The target is a sulfotransferase family protein from Sulfitobacter litoralis, or possibly one domain of it.

Target sequence: MLIVPEIQTVVIQPPRTGSTALRDAVQATYPKAITLYRHMERPGIPAGYENWRVVCLVRDPFERMVSIYNYMSDFRPTSKPGGGASEAWIERLRNDTDRPFAEWLAQSAEVFTDPIDHDGSFLPYYNVLDKTPIAQKSQYRWARPDMGPVTLIDIQEAIKLYDILGIQVEKVNASVRRTRPERCSKVQAILESRFKWDLDVTTKLVMGEAGSGEIEYAL

Starting design, a 69-residue minibinder: MTPEEYLRRFVELAERFLSEAREEHGDEKFFKLGQFFSQRYEELRSDGRLFTEESIERIEREAEEILRQ

Predicted structure:
């Protein structure tokens, strides 16, 4: 979560939606920006900020789940200052992902938390308010459109990032592409049930093409 | 104190203690401090009356006590 006083905006960042690139661009543009826990959900907005504009990153749910699966299976201790996770924690993540993607997506009970002491994040384990296992956790649980209006943006929408946030995001990560899991009927059924909202909003962002990419939910 | 000023001081305080714990104390204290600051944030995020100098000073003293254990 980023608090950006210069534009009276709170930015919410579900895991694997481009949060590092966004944070770097926000910090470079807005010197008053406050970096809270990266993946804090909307209910985590601190007192006095509840009426600010809320912007939430979103990503295609298949691509996002593939990214999480690959991250957890390949996790290594970071070389960043204060970086490192216990060997037991790393082994648990690898054991959880030591199965085909479709079975992981269906059965994993692991709660996604960032590793300890991620750069600019001081609350690594208990910053997530919603303990739903990550393979079951829709991006709806971050955006919480039931709590009020939210502007949804895909990190790849450079024009919208500029128009809405006044930032320019560098495309810095060609992720190392692993063998892409098959989008089989089992995976598709999960995407259409658990991630129905995610599919709907990300499809509308793609189909809404010309300057469209914001969804407001009046509750 | 403004909510902005308080939040900056809280983040700086947490980063200082978590960095010291990692460098000088080890993973057990690092995790314990992480849980401590997470619990303090849970309290303050819903209660703007906690945005005070007294609250920051109390949190600092309690974090110091954790390091001494």
């Amino acid at each position: 979560m980023l608090i950006v006083p210069e534009i009276q905006t709170v930015v919410i960042q579900p895991p694997r939606t481009g949060s590092t690139a966004l944070r770097d661009a926000v910090q470079a543009t807005y010197p008053k920006a406050i970096t809270l826990y990266r993946h804090m959900e909307r209910p985590g907005i601190p007192a006095g900020y509840e009426n600010w504009r809320v912007v939430c990153l979103v990503r295609d749910p298949f691509e996002r789940m593939v990214s999480i699966y690959n991250y957890m299976s390949d996790f290594r201790p970071t070389s960043k200052p204060g970086g490192g996770a216990s060997e037991a924690w790393i082994e648990r993540l690898r054991n959880d992902t030591d199965r085909p993607f479709a079975e992981w997506l269906a059965q994993s009970a692991e709660v996604f938390t960032d590793p300890i002491d991620h750069d600019g994040s001081f609350l690594p384990y208990y910053n997530v308010l919603d303990k739903t296992p990550i393979a079951q956790k829709s991006q709806y649980r971050w955006a919480r459109p039931d709590m009020g209006p939210v502007t949804l943006i895909d990190i790849q929408e450079a024009i919208k990032l500029y128009d809405i946030l006044g930032i320019q995001v560098e495309k810095v990560n060609a992720s190392v592409r692993r063998t892409r899991p098959e989008r089989c009927s089992k995976v598709q059924a999960i995407l259409e049930s658990r991630f129905k909202w995610d599919l709907d909003v990300t499809t509308k962002l793609v189909m809404g093409e010309a300057g469209s990419g914001e969804i407001e939910y009046a509750l | 104190m403004t909510p902005e000023e308080y939040l900056r001081r809280f983040v700086e305080l947490a980063e200082r203690f978590l960095s010291e714990a990692r460098e000088e104390h080890g993973d057990e204290k690092f995790f314990k401090l992480g849980q401590f600051f997470s619990q303090r944030y849970e309290e303050l995020r819903s209660d703007g009356r906690l945005f005070t100098e007294e609250s920051i000073e109390r949190i600092e003293r309690e974090a110091e006590e954790i390091l001494r254990q």

The site spans a target strand carrying Ile34 and Leu36, the stretch from Pro43 to Tyr49, and an aromatic-rich loop around Phe122 and Tyr126. The binder faces it with two helices.

All structures and changes in binding here are computed, and none has been checked by measurement. Each trial edits the binder and is compared with the reference, the best design so far.

Trial 1. What follows from Phe10→Lys + Ser38→Asp, in the first and second helices respectively?

Prediction: A large loss. In the reference, Phe10 rests against target Phe122 and Ser38 against target Tyr126, whereas the variant cannot be placed reliably. Charges may suit these aromatic neighbours poorly, but the two edits cannot be judged separately.

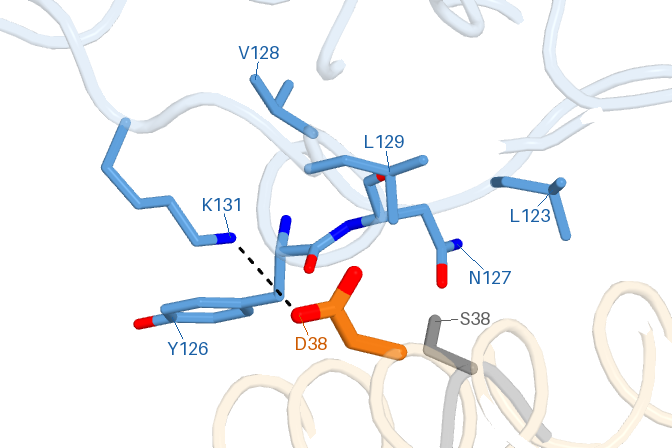
Ser38→Asp near target Tyr126 and Asn127, with the old side chain gray, the new one orange and target residues blue. Throughout, dashed lines are the polar contacts of just the one model drawn; the description keeps to bonds found in a majority of the models.

Trial 2. How does Asp27→Glu, in the second helix, compare?

Prediction: The edit is predicted to be harmless, with no clear gain, and is not kept. Asp27 has no lasting contact with the target. The longer glutamate keeps the charge and reaches target Ser86, while binder Leu18 loses touch with target Phe122.

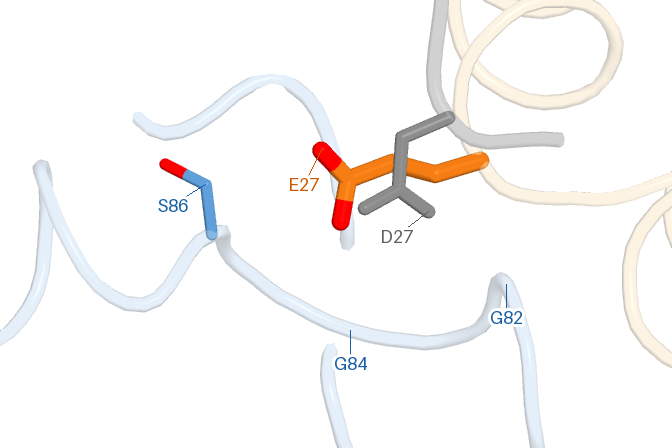
Asp27→Glu beside target Gly82, Gly84 and Ser86.

Trial 3. What is the effect of Arg45→Ser, late in the second helix?

Prediction: The predicted effect is strongly negative. Arg45 hydrogen-bonds to the backbone of target Pro43, lies along target Gly44 and Pro46, and makes a main-chain hydrogen bond with target Ala47. With serine, no dependable binding arrangement emerges. It could in principle keep the main-chain bond, but is probably too short to replace the rest.

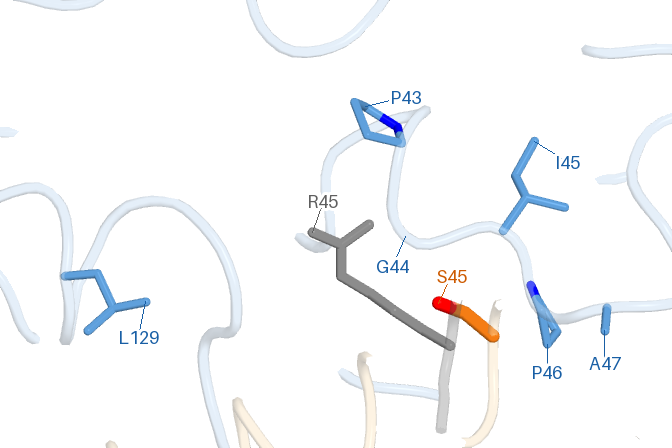
Arg45→Ser with target Pro43, Gly44, Pro46 and Ala47.

Trial 4. How does the design respond to Tyr41→Ile, in the same helix?

Prediction: Predicted affinity decreases sharply. Tyr41 sits against target Leu36 and Met40 and hydrogen-bonds to the backbone of target Gly44. Isoleucine is hydrophobic but offers neither the ring's reach nor its hydroxyl, which may be why the variant's position on the target becomes uncertain.

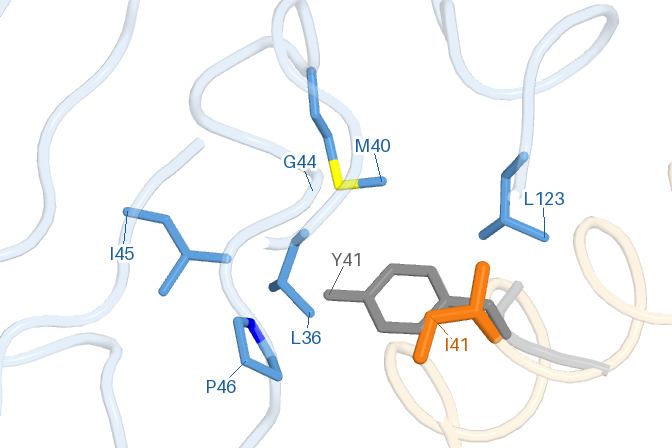
Tyr41→Ile, laid onto the earlier design's pose, with target Leu36, Met40 and Gly44.

Trial 5. What does Phe30→Asp do, early in the second helix?

Prediction: It is strongly disfavored by the calculation, and the complex is no longer modelled convincingly. Phe30 only grazes target Asp117, so lost contact explains little. The new carboxylate might repel that aspartate, or the ring may support the binder's own fold.

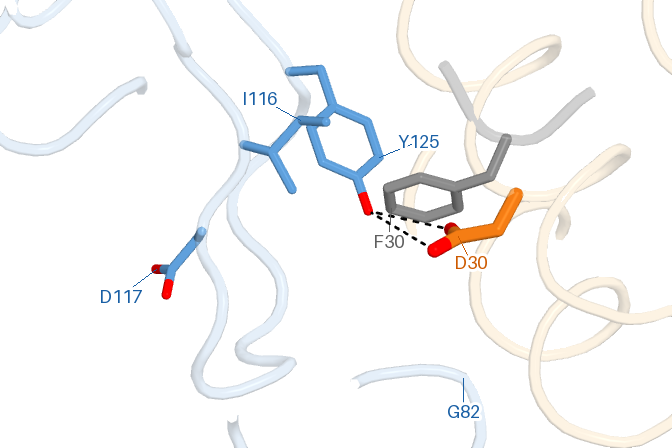
Phe30→Asp near target Ile116, Asp117 and Tyr125.

Trial 6. What comes of Leu7→Tyr, in the first helix?

Prediction: The edit is predicted to be very harmful. Leu7 nestles among target Ile34, Pro46 and Tyr49, and the tyrosine variant finds no trustworthy placement. This hydrophobic spot may fit a compact, branched side chain better than a long, rigid ring.

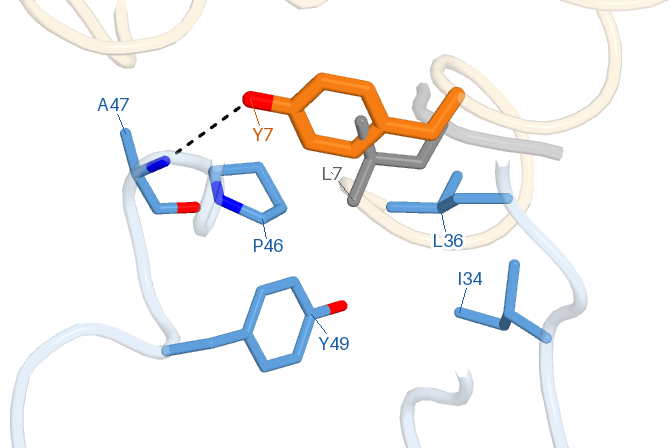
Leu7→Tyr among target Ile34, Pro46 and Tyr49.

Trial 7. How does Arg22→Ile, late in the first helix, fare?

Prediction: Predicted affinity is essentially unchanged, and the reference stands. Arg22 touches target Gly83, while isoleucine touches nearby target Pro81. Trading one loop contact for another suggests that arginine's charge is dispensable here.

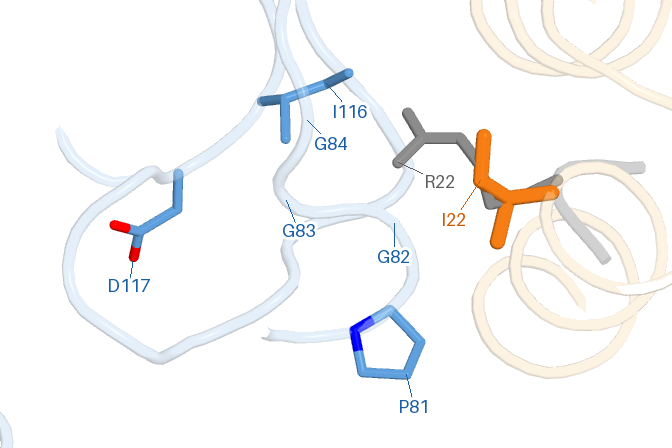
Arg22→Ile beside target Pro81 and Gly83.

Trial 8. What happens with Phe51→Tyr, in the loop after the second helix?

Prediction: A large gain, and this variant becomes the reference. Phe51 merely brushes target Ala47, whereas Tyr51 settles against it and hydrogen-bonds to its backbone. Since the side chains differ only by a hydroxyl, that bond is the likely cause. Binder Arg45 gives up its contact with target Pro46 along the way.

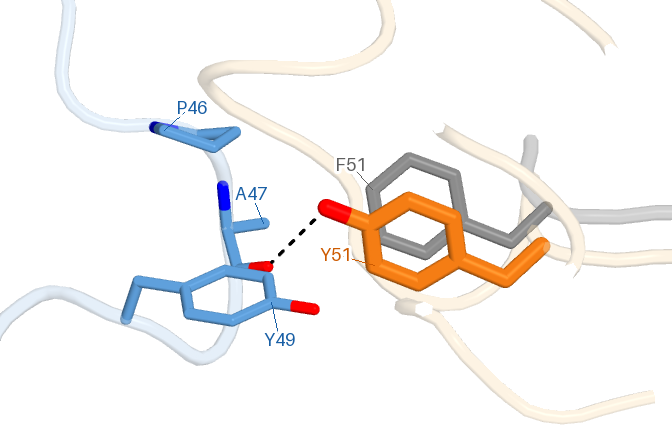
Phe51→Tyr with target Pro46, Ala47 and Tyr49.

Trial 9. With Tyr51 in place, what is the effect of Phe31→Trp, in the second helix?

Prediction: The calculation finds little difference, so Phe31 stays. In this reference it makes only glancing contact with target Pro115, while the larger tryptophan leans on target Tyr126. There seems to be room for either ring, but the new contact brings no evident advantage.

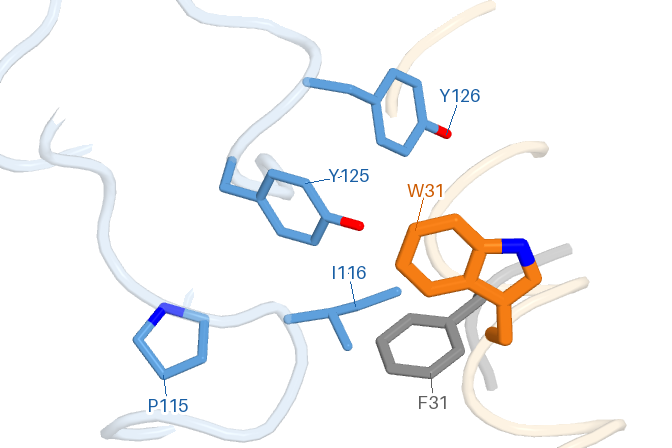
Phe31→Trp near target Pro115 and Tyr126.

Trial 10. How does the first helix take Leu7→Phe?

Prediction: The predicted effect is heavily negative. Leucine's fit against target Ile34, Pro46 and Tyr49 gives way to an unresolved binding mode. Phenylalanine fares like tyrosine despite lacking the hydroxyl, which points to size or shape as the difficulty.

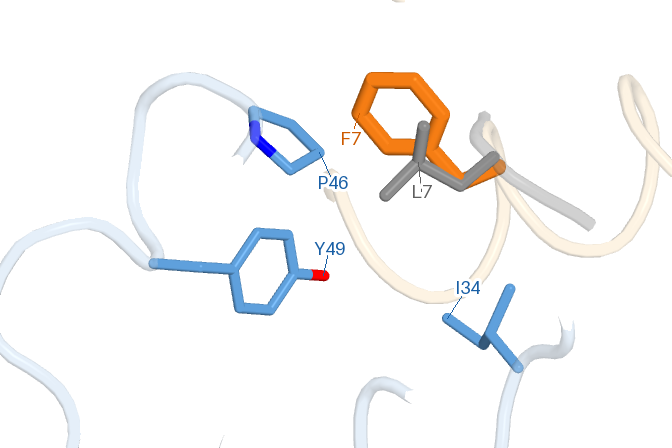
Leu7→Phe with target Ile34, Pro46 and Tyr49.

Trial 11. What results from Ala14→Phe + Glu15→Tyr, neighbours in the first helix?

Prediction: The pair is disfavored by the calculation and is dropped. Ala14 has no persistent target contact, and Glu15 only skims target Phe122. In the variant, Phe14 meets target Tyr37 and Leu123, and Tyr15 meets target Gly120. The binder shifts, bringing its Gln35 and Ser38 against target Tyr126 and its Tyr41 against target Tyr37. These added contacts do not explain the predicted loss, and neither edit can be singled out.

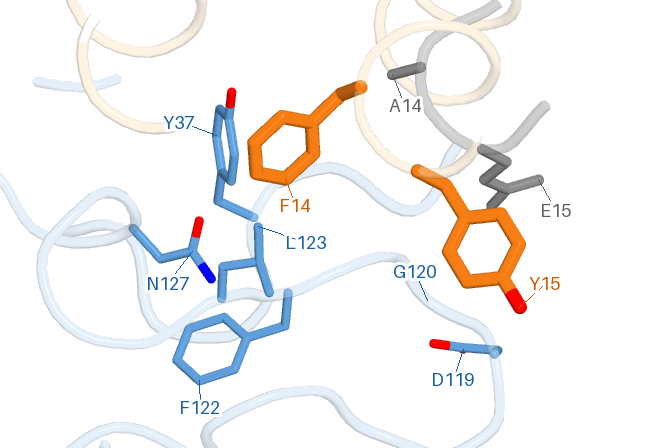
Ala14→Phe + Glu15→Tyr near target Tyr37, Gly120, Phe122 and Leu123.

Trial 12. What about Leu7→Met + Arg22→Tyr, toward opposite ends of the first helix?

Prediction: Predicted affinity decreases steeply, and the variant's placement is unreliable. The reference has Leu7 seated on target Ile34, Pro46 and Tyr49, with Arg22 only faintly touching target Gly83, Gly84 and Ile116. Earlier trials make the loss of leucine's branched shape the likelier cause, though tyrosine at 22 is never tested alone.

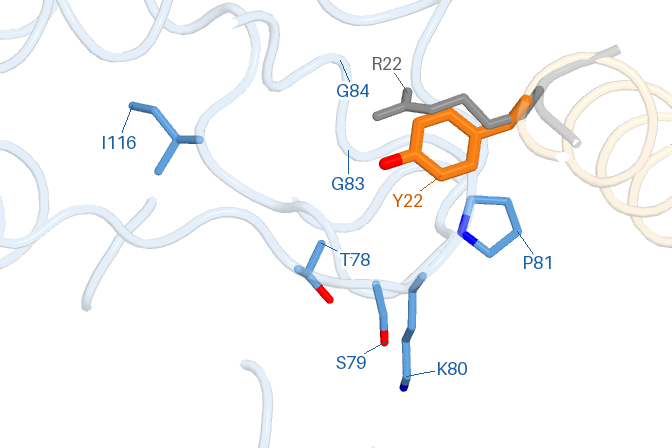
Arg22→Tyr beside target Pro81, Gly83, Gly84 and Ile116.

Trial 13. How does Tyr51→Leu, in the binder's loop, compare?

Prediction: A large loss. Tyr51 lies against target Ala47 and hydrogen-bonds to its backbone, but leucine keeps no regular contact with the target. Together with the phenylalanine result, this suggests that hydrophobic bulk is insufficient and that the position benefits from a ring presenting a hydroxyl.

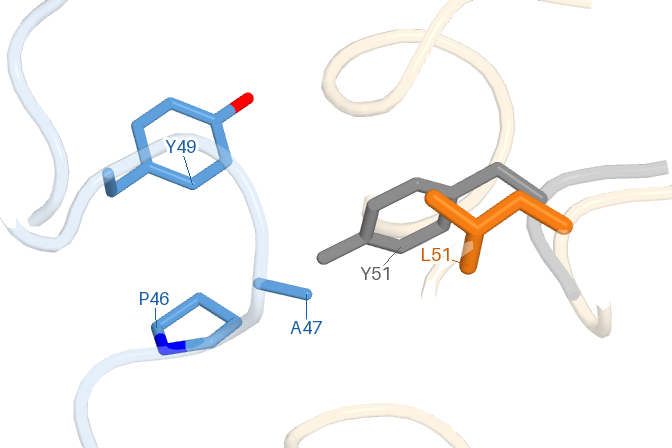
Tyr51→Leu with target Pro46, Ala47 and Tyr49.

Trial 14. What is the outcome of Arg8→Glu + Tyr41→Gln, one in each helix?

Prediction: The combination is predicted to be severely harmful. Glu8 still touches target Ile34 but lacks arginine's hydrogen bond to the backbone of target Lys32, and a carboxylate cannot donate to a carbonyl. Gln41 retains target Leu36 but loses tyrosine's contacts with target Met40 and Pro46 and its bond to target Gly44. Elsewhere, binder Glu42 reaches target Leu129, and binder Leu44 touches target Pro46 and forms a main-chain bond with target Ala47, apparently without compensating. Either edit, or both, could be responsible.

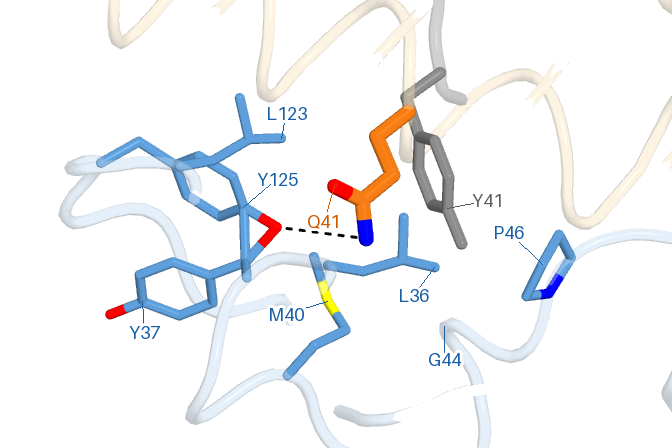
Tyr41→Gln with target Leu36, Met40, Gly44 and Pro46.

Trial 15. How does Ala14→Arg + Ser38→Leu, in the first and second helices respectively, fare?

Prediction: Predicted affinity increases, and both edits are kept. Where Ala14 makes no stable contact, Arg14 hydrogen-bonds to the backbone of target Leu36 and lies against target Tyr37. Ser38's bond to the backbone of target Tyr125 disappears, but Leu38 contacts target Tyr37 and Tyr126, and its main chain hydrogen-bonds to that Tyr37.

The binder also shifts. Target Tyr37 gains a contact with binder Tyr41 and a hydrogen bond with the main chain of binder Phe37. Binder Leu7 moves from target Ile34 to Leu36, and binder Phe30 leaves target Ile116. Surrounding target Tyr37 with both packing and hydrogen bonds plausibly explains the predicted gain, though the credit cannot be divided between the edits.

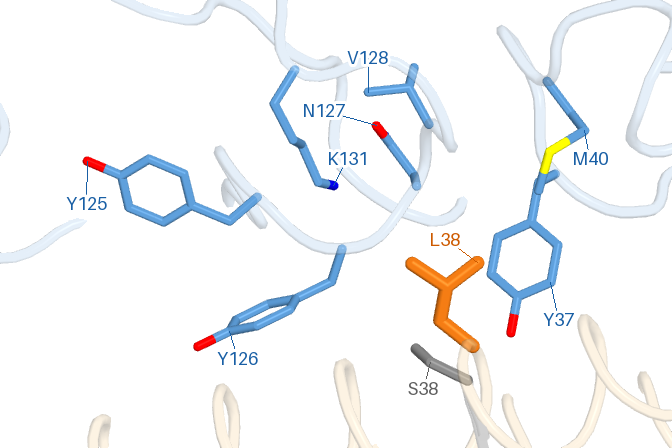
Ser38→Leu among target Tyr37, Tyr125 and Tyr126.

The best design overall carries Ala14→Arg + Ser38→Leu + Phe51→Tyr. The calculation favors it strongly over the start and models its interface with confidence.

Final sequence: MTPEEYLRRFVELRERFLSEAREEHGDEKFFKLGQFFLQRYEELRSDGRLYTEESIERIEREAEEILRQ

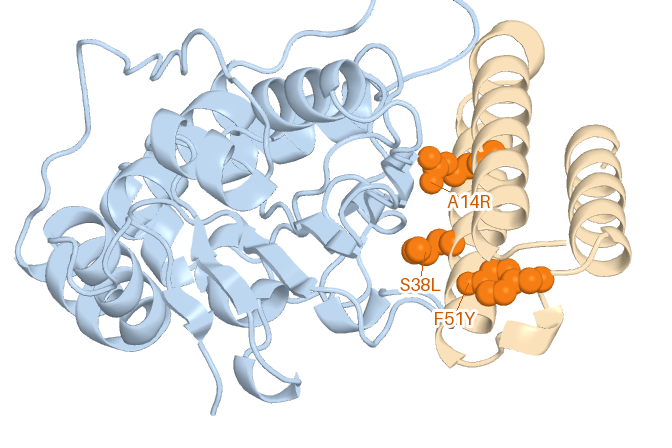
The whole final complex, with the target pale blue, the binder pale orange and side chains that differ from the start as orange spheres.

For this target, the predictions favor long side chains that both lie against the surface and hydrogen-bond to its backbone. Binder Tyr41, Arg45 and Tyr51 do this at target Gly44, Pro43 and Ala47 respectively, and shorter replacements at each are disfavored. Binder Arg8 and Arg14 follow the same pattern at target Lys32 and Leu36, although neither is tested alone. The predictions also favor leucine at binder position 7, against target Leu36 and Tyr49, and leucine at 38 in company with Arg14, both touching target Tyr37.

Binder positions 22, 27 and 31 tolerate the single edits tried, with no predicted gain. The calculations argue against aromatic rings at binder position 7, aspartate at 30, and the pairing of Lys10 with Asp38 or of Phe14 with Tyr15. Extra contact alone does not reliably raise predicted affinity, and both predicted gains come with a new hydrogen bond to the target's backbone.